Substitutions in a minibinder against the potassium-transporting ATPase B chain

Target sequence: MKYDVSEVGEIEINTIVFDLNGTLQVQGSIPEGVRERLAKLRELGFSLVFFTGDARGNAHEIAEELGIEFRKCVNGAEKEAAMSDFDKETTAAIGNARIDIGTFRNAKLAIGTLQAEGIHTGILKHIDVLVPSINDALDFFLDEAAFKATMRT

Starting binder, 88 residues: MSSQQERMIRVISRLKKVVRKEVKSPGFRKVFIEHLNEIEREVRNGEDEDVLQDDLDRVIKLVGQVMKMEGLKNADEIVKALLKELNQ

Folding the sequences together gives this model.
Amino acid sequence: MKYDVSEVGEIEINTIVFDLNGTLQVQGSIPEGVRERLAKLRELGFSLVFFTGDARGNAHEIAEELGIEFRKCVNGAEKEAAMSDFDKETTAAIGNARIDIGTFRNAKLAIGTLQAEGIHTGILKHIDVLVPSINDALDFFLDEAAFKATMRT
Amino acid sequence: MSSQQERMIRVISRLKKVVRKEVKSPGFRKVFIEHLNEIEREVRNGEDEDVLQDDLDRVIKLVGQVMKMEGLKNADEIVKALLKELNQ
């Protein structure tokens, strides 16, 4: 699916930061197709990281399953602070909740996902793109990477 | 009511009609209408007009992005008309 990011303009993204719950993991499980898309993004050279409170103590196992890194963040303030580890100008953030607002404000591109768990409407003034699912968000970057080689919109 | 408040109220009314008519996903329609109702309430309560105009500008663009994703061919024309009215 092709997305127009006209509010943001032409951008380069090499890092994507995710929330885990409600984004990469929906109702306790990783949606079908997520792992394959993450593998393709790694092949394209993206750095991929998820934020989690790790309340169940299994973040390491989830990271191994997804093939990506994580940062332990137990609240929105810790998520916002962790964004300083990344170059804002080349970092995208994907989430669905109020505690993601600090992440969105510290990213070049902010994507909100609706999914089955819903979306906090307060994030609408902090995101650039709204998509139905995590796979649509990932496909945005898979399509945009190929498209960006020749075009801008 | 200021002229800026009057413009924002008119634009919100038009954008709600666009959302109800052109946005296919019920989930997106619900989220957009709820947010627009919230912005309208804030405008009528006399909250910071410049902040609210920026919020409205952003939601117009998000609705346009969703309409384009859903295949509406004239989404850009609709967005341009709403932004032009908002910024008069």

The site on the target, the potassium-transporting ATPase B chain, runs from a helix carrying T121, L124 and K125, through a loop at I127 and D128, into the strand V129 to V131. Target L114, I119 and P132 add nonpolar surface, and the binder meets the site with its helices 2 and 3. All structures and outcomes here are computed predictions, untested by experiment. Each round modifies the template, meaning the best design so far, and is compared with it.

Round 1 makes the binder substitutions E34Q, M69R and D76N. In helix 2, E34 grazes target T121; in helix 3, M69 rests on target V131 and P132; in helix 4, D76 has no lasting target contact. The predicted call: better. Q34 settles against target T121, and R69 keeps methionine's contacts while hydrogen bonding to the backbone of target L130. Binder Q65 gains a bond to the backbone of target D128, while binder V66 eases away from target L130. Arginine plausibly helps by combining a nonpolar stem with a hydrogen-donating tip, though its effect is not isolated. All three substitutions enter the template.

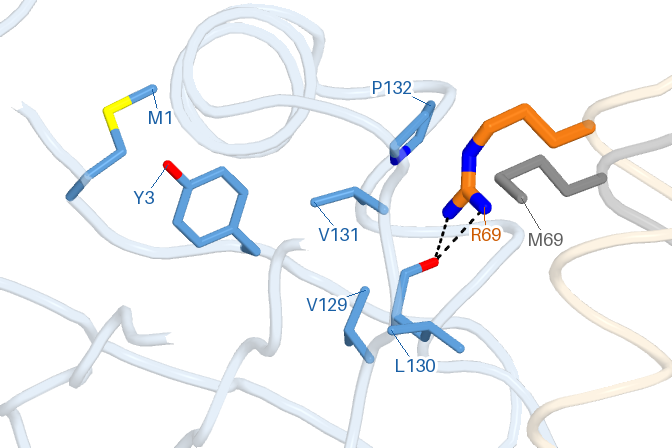
M69R beside target M1, Y3 and V129 to P132, with the old side chain gray, the new one orange and target residues blue. Dashes in these pictures mark polar contacts in a single prediction; some don't hold up in repeat predictions, and the text doesn't count them.

Round 2 pairs F28L with R69G. Binder F28, in helix 2, covers target L114, L130, V131 and P132, and R69 holds the strand as just described. The variant is predicted to be less able to bind the target. L28 no longer reaches target V131, and G69 gives up arginine's contacts, only brushing target T150. Lost packing, the lost hydrogen bond and glycine's tendency to loosen helices could each contribute. The template stays.

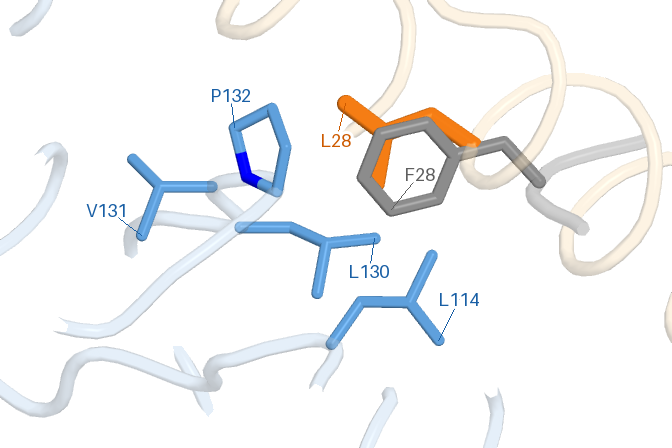
F28L with target L114, L130, V131 and P132.

Round 3 tries Q34K, D55E and Q65R. Binder Q34 touches target T121. In helix 3, D55 lies against target K125, and Q65 bonds to the backbone of target D128 and L130 while touching T150. By prediction, this is probably a worse binder, and it is set aside. E55 forms a salt bridge with target K125, and binder K68 gains backbone bonds to target T150 and R152. However, R65 loses the bond to target L130, and some packing on target T121 and P132 disappears. The new contacts may be worth less than those they displace.

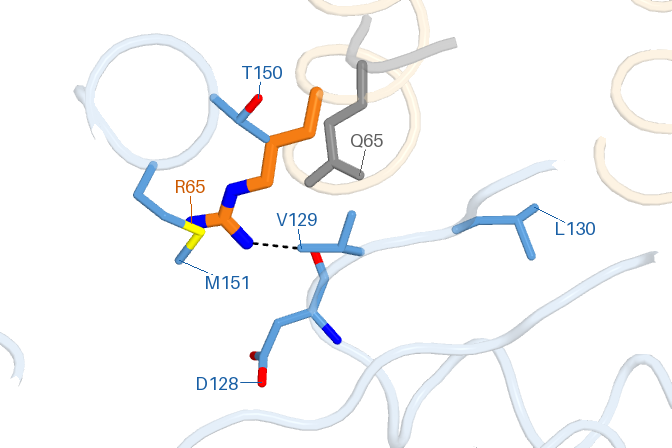
Q65R with target D128, V129, L130, T150 and M151.

Round 4 combines K61W and R69Y in helix 3. In the template, K61 has no stable partner on the target, whereas R69 engages target L130 to P132. The pair is modelled as a strongly affinity-reducing change and is dropped. No reliable bound arrangement emerges, so there are no new contacts to interpret. Losing arginine's backbone bond and having to fit bulky rings are both possible causes.

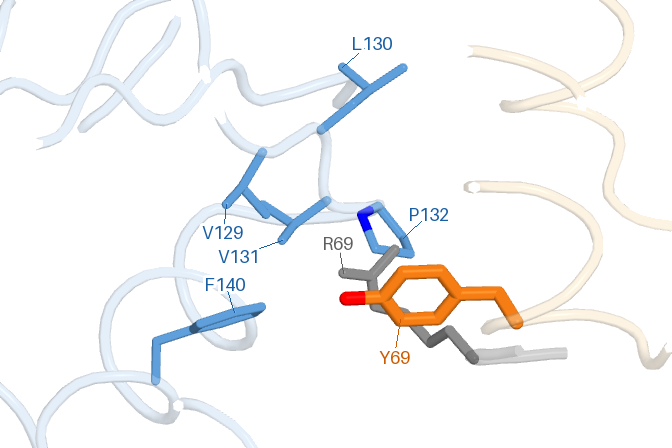
R69Y with target V129 to P132 and F140.

Round 5 makes F32S and R58D. Binder F32, in helix 2, leans on target L130. Binder R58, in helix 3, lies along target K125, bonds to the backbone of K125 and I127, and forms a salt bridge with D128. The computed call: far worse, so the template stands. The variant cannot be placed on the target with confidence. Serine presumably leaves nonpolar surface uncovered, and aspartate would bring a negative charge toward target D128.

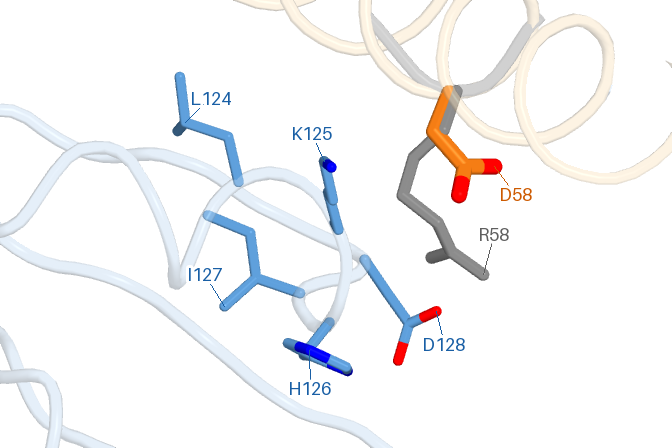
R58D, laid onto the template's pose, with target L124 to D128.

Round 6 introduces V31A, H35N and R69K. In helix 2, V31 nestles among target I119, T121 and L124, and H35 meets target L124 and K125; R69 bonds to the target strand. This variant is expected to be much less able to bind, and is not kept. A31 only skims its neighbours, and K69 loses arginine's contacts, although N35 gains a bond to the backbone of target T121. The lysine suggests that positive charge alone cannot hold position 69 on the strand, but the thinner packing at 31 may matter as much.

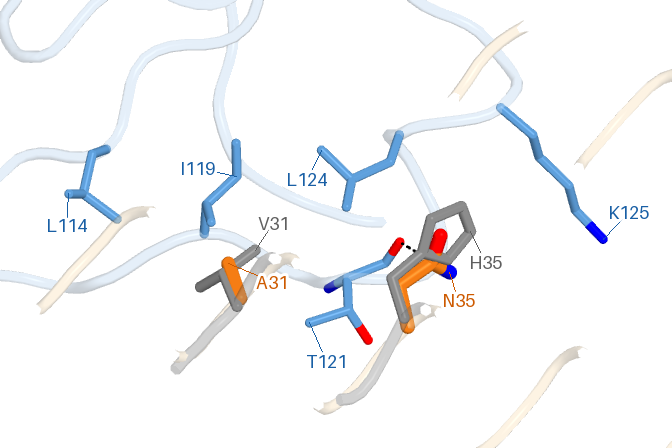
V31A and H35N with target L114, I119, T121, L124 and K125.

Round 7 applies Q65R and R69Y, replacing both binder side chains that bond to the backbone of target L130. The prediction is a much worse binder, and the template is retained. Neither new residue keeps a steady hold on the target, the binder shifts, and its R58 loses the backbone bonds to target K125 and I127. The original pair may therefore help position helix 3 as a whole.

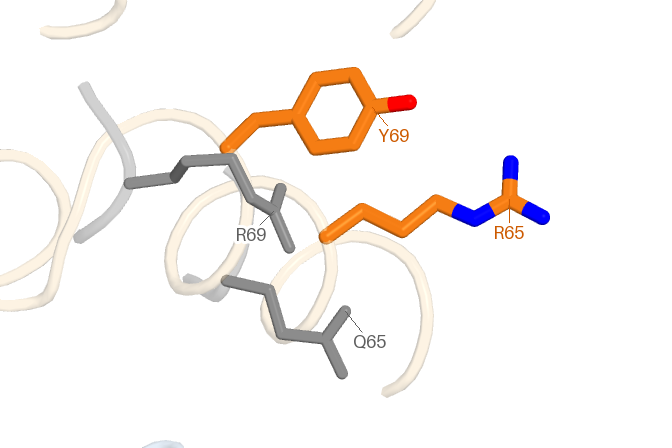
Q65R and R69Y, with the template laid onto the variant's pose.

Round 8 tests V31M, Q65S and V66L. Binder V31 contacts target I119, T121 and L124, Q65 bonds to target D128 and L130, and V66 in helix 3 just reaches target L130. Together they are computed to reduce affinity greatly, and none is kept. M31 loses target T121, and S65 retains only the bond to target L130. L66 does spread over target L130 to P132, and binder R69 gains a salt bridge with target D136, but binder F28 and D55 lose packing on target P132 and K125, respectively. The larger side chains may be disturbing their neighbours, and serine is probably too short to stand in for glutamine.

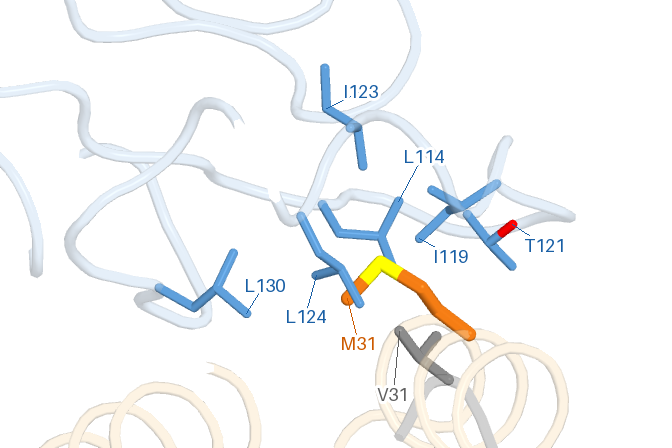
V31M with target L114, I119, T121, I123, L124 and L130.

Round 9 makes Q4R and E22H in helix 1, where neither original residue has a lasting target contact. The predicted call: better. The new residues also stay clear of the target, and binder V31 loses its contact with target T121, so the contacts do not explain the gain. Both substitutions join the template.

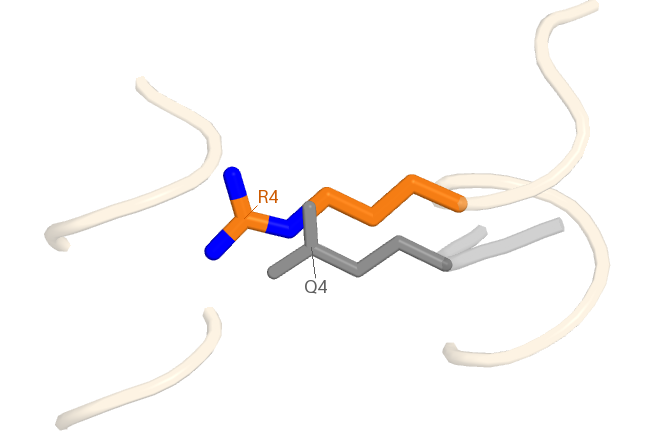
Q4R, with no target residue near enough to draw.

Round 10 makes V23I, in a binder loop that does not engage the target. The variant is predicted to be about as able to bind as before. Isoleucine finds no target contact either, consistent with a conservative change outside the interface. The template keeps V23.

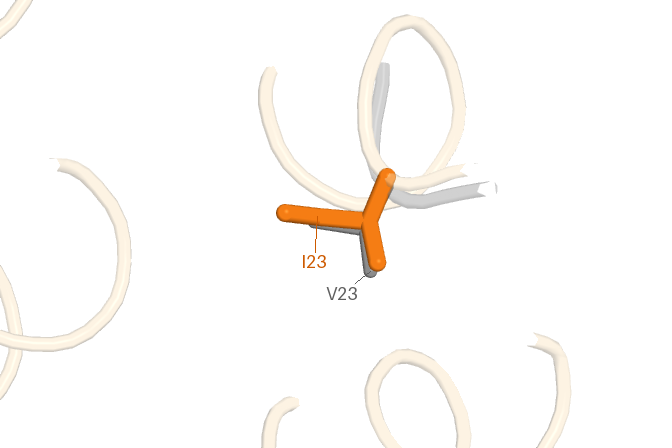
V23I, with no target residue in range.

Round 11 combines the reversion R4Q with I39L in helix 2. Neither R4 nor I39 steadily touches the target. The modelled result is probably a worse binder, and it is discarded. The replacements make no steady contact either, leaving the loss unexplained. Rounds 9 and 11 both fit a benefit from R4, but neither tests it alone.

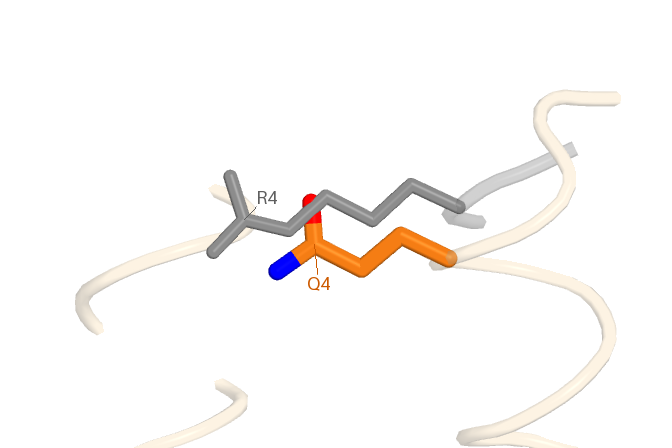
R4Q, with no target residue near enough to draw.

Round 12 makes V59A at a helix 3 position with no persistent target contact. For the binder in complex with the target, this is a predicted affinity-enhancing change, and it enters the template. The credit belongs to this one substitution, yet A59 has no steady target contact to account for it. It might alter how the binder's helices settle together, but that is conjecture.

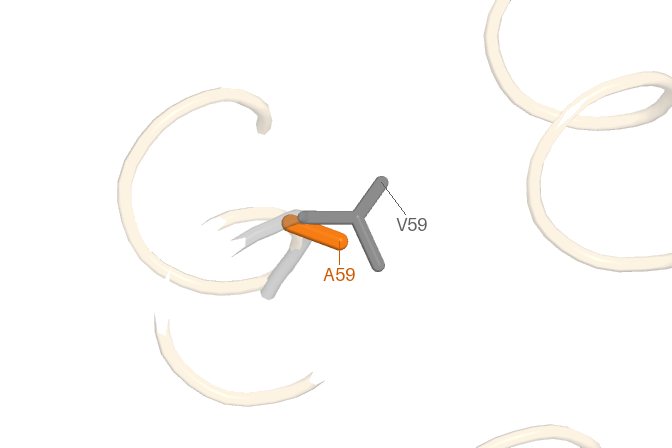
V59A, with no target residue in range.

Round 13 makes S2T in the loop at the binder's N terminus, where serine has no regular target partner. The computed call: no real difference. Threonine is chemically similar and likewise finds no partner, so S2 stays.

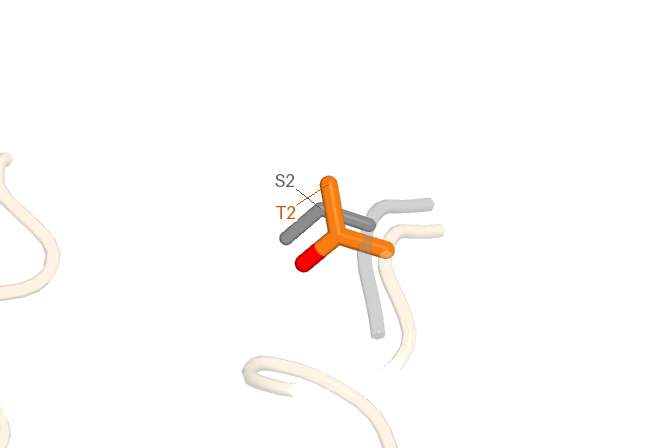
S2T, with no target residue near enough to draw.

Round 14 brings D55S, R58A and L62D to helix 3. In the current template, D55 forms a salt bridge with target K125, R58 engages target K125, I127 and D128, and L62 sits against target L124, I127 and V129. The variant is expected to be far less able to bind, and is rejected. It has no dependable pose. A likely reading is that it removes polar anchors while forcing a charge against a nonpolar patch.

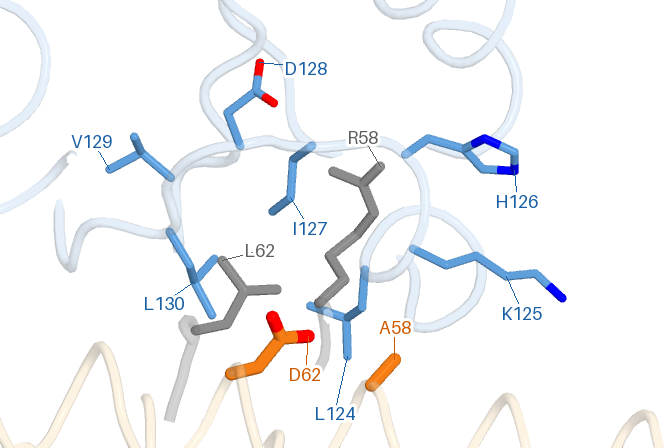
L62D and R58A with target L124 to L130.

Round 15 tries Q34I, Q65Y and R69V. Binder Q34 now only grazes target T121, while Q65 and R69 maintain their bonds to the target backbone. The prediction is a much worse binder, and the template is unchanged. I34 rests on target T121 and Y65 on target V129 and F140, but V69 has no steady contact, and the backbone bonds from 65 and 69 are gone. Nonpolar contact seems a poor replacement for them.

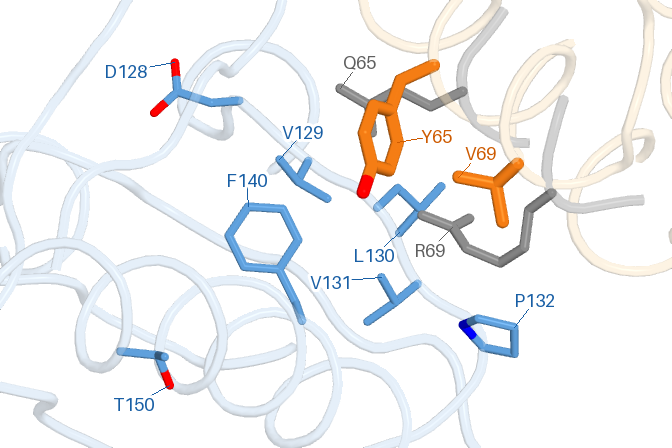
Q65Y and R69V with target D128 to P132, F140 and T150.

The best design is thus the template from round 12, carrying Q4R, E22H, E34Q, V59A, M69R and D76N. It is predicted to bind far better than the starting design, and its interface is modelled with confidence.

Final sequence: MSSRQERMIRVISRLKKVVRKHVKSPGFRKVFIQHLNEIEREVRNGEDEDVLQDDLDRAIKLVGQVMKREGLKNANEIVKALLKELNQ

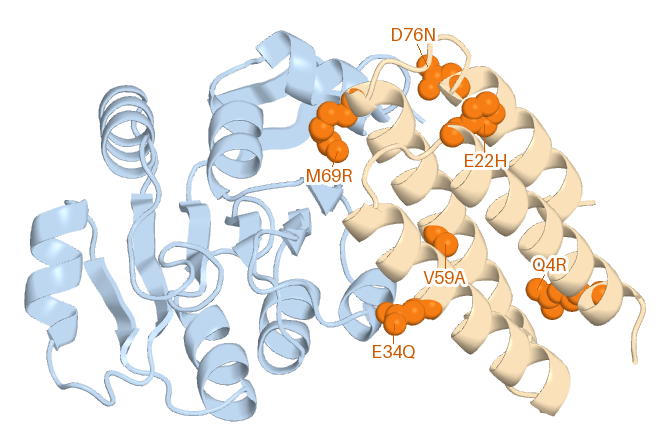
The final complex, with the target pale blue, the binder pale orange and side chains that differ from the start as orange spheres.

Against this target, the predictions favor a nonpolar core to the interface: binder F28 and F32 around target L130, V31 and H35 against target L124, and L62 on target L124, I127 and V129. Around it they favor long polar side chains that reach the target's backbone, with R58 bonding to target K125 and I127, Q65 to target D128 and L130, and R69 to target L130. Binder K68 adds a backbone bond to target A149. Complementary charges complete the fit, with binder E42 and D55 facing target K125, and binder R58 facing target D128.

The predictions disfavor variants that shrink the nonpolar side chains, put aspartate at 58 or 62, or replace Q65 or R69, even when new contacts appear elsewhere. Those substitutions all came in groups, so each one's share is an inference. Positions outside the interface can also bring predicted gains, as A59 does, so the favored approach is to explore them while preserving the nonpolar core and the bonds to the target's backbone.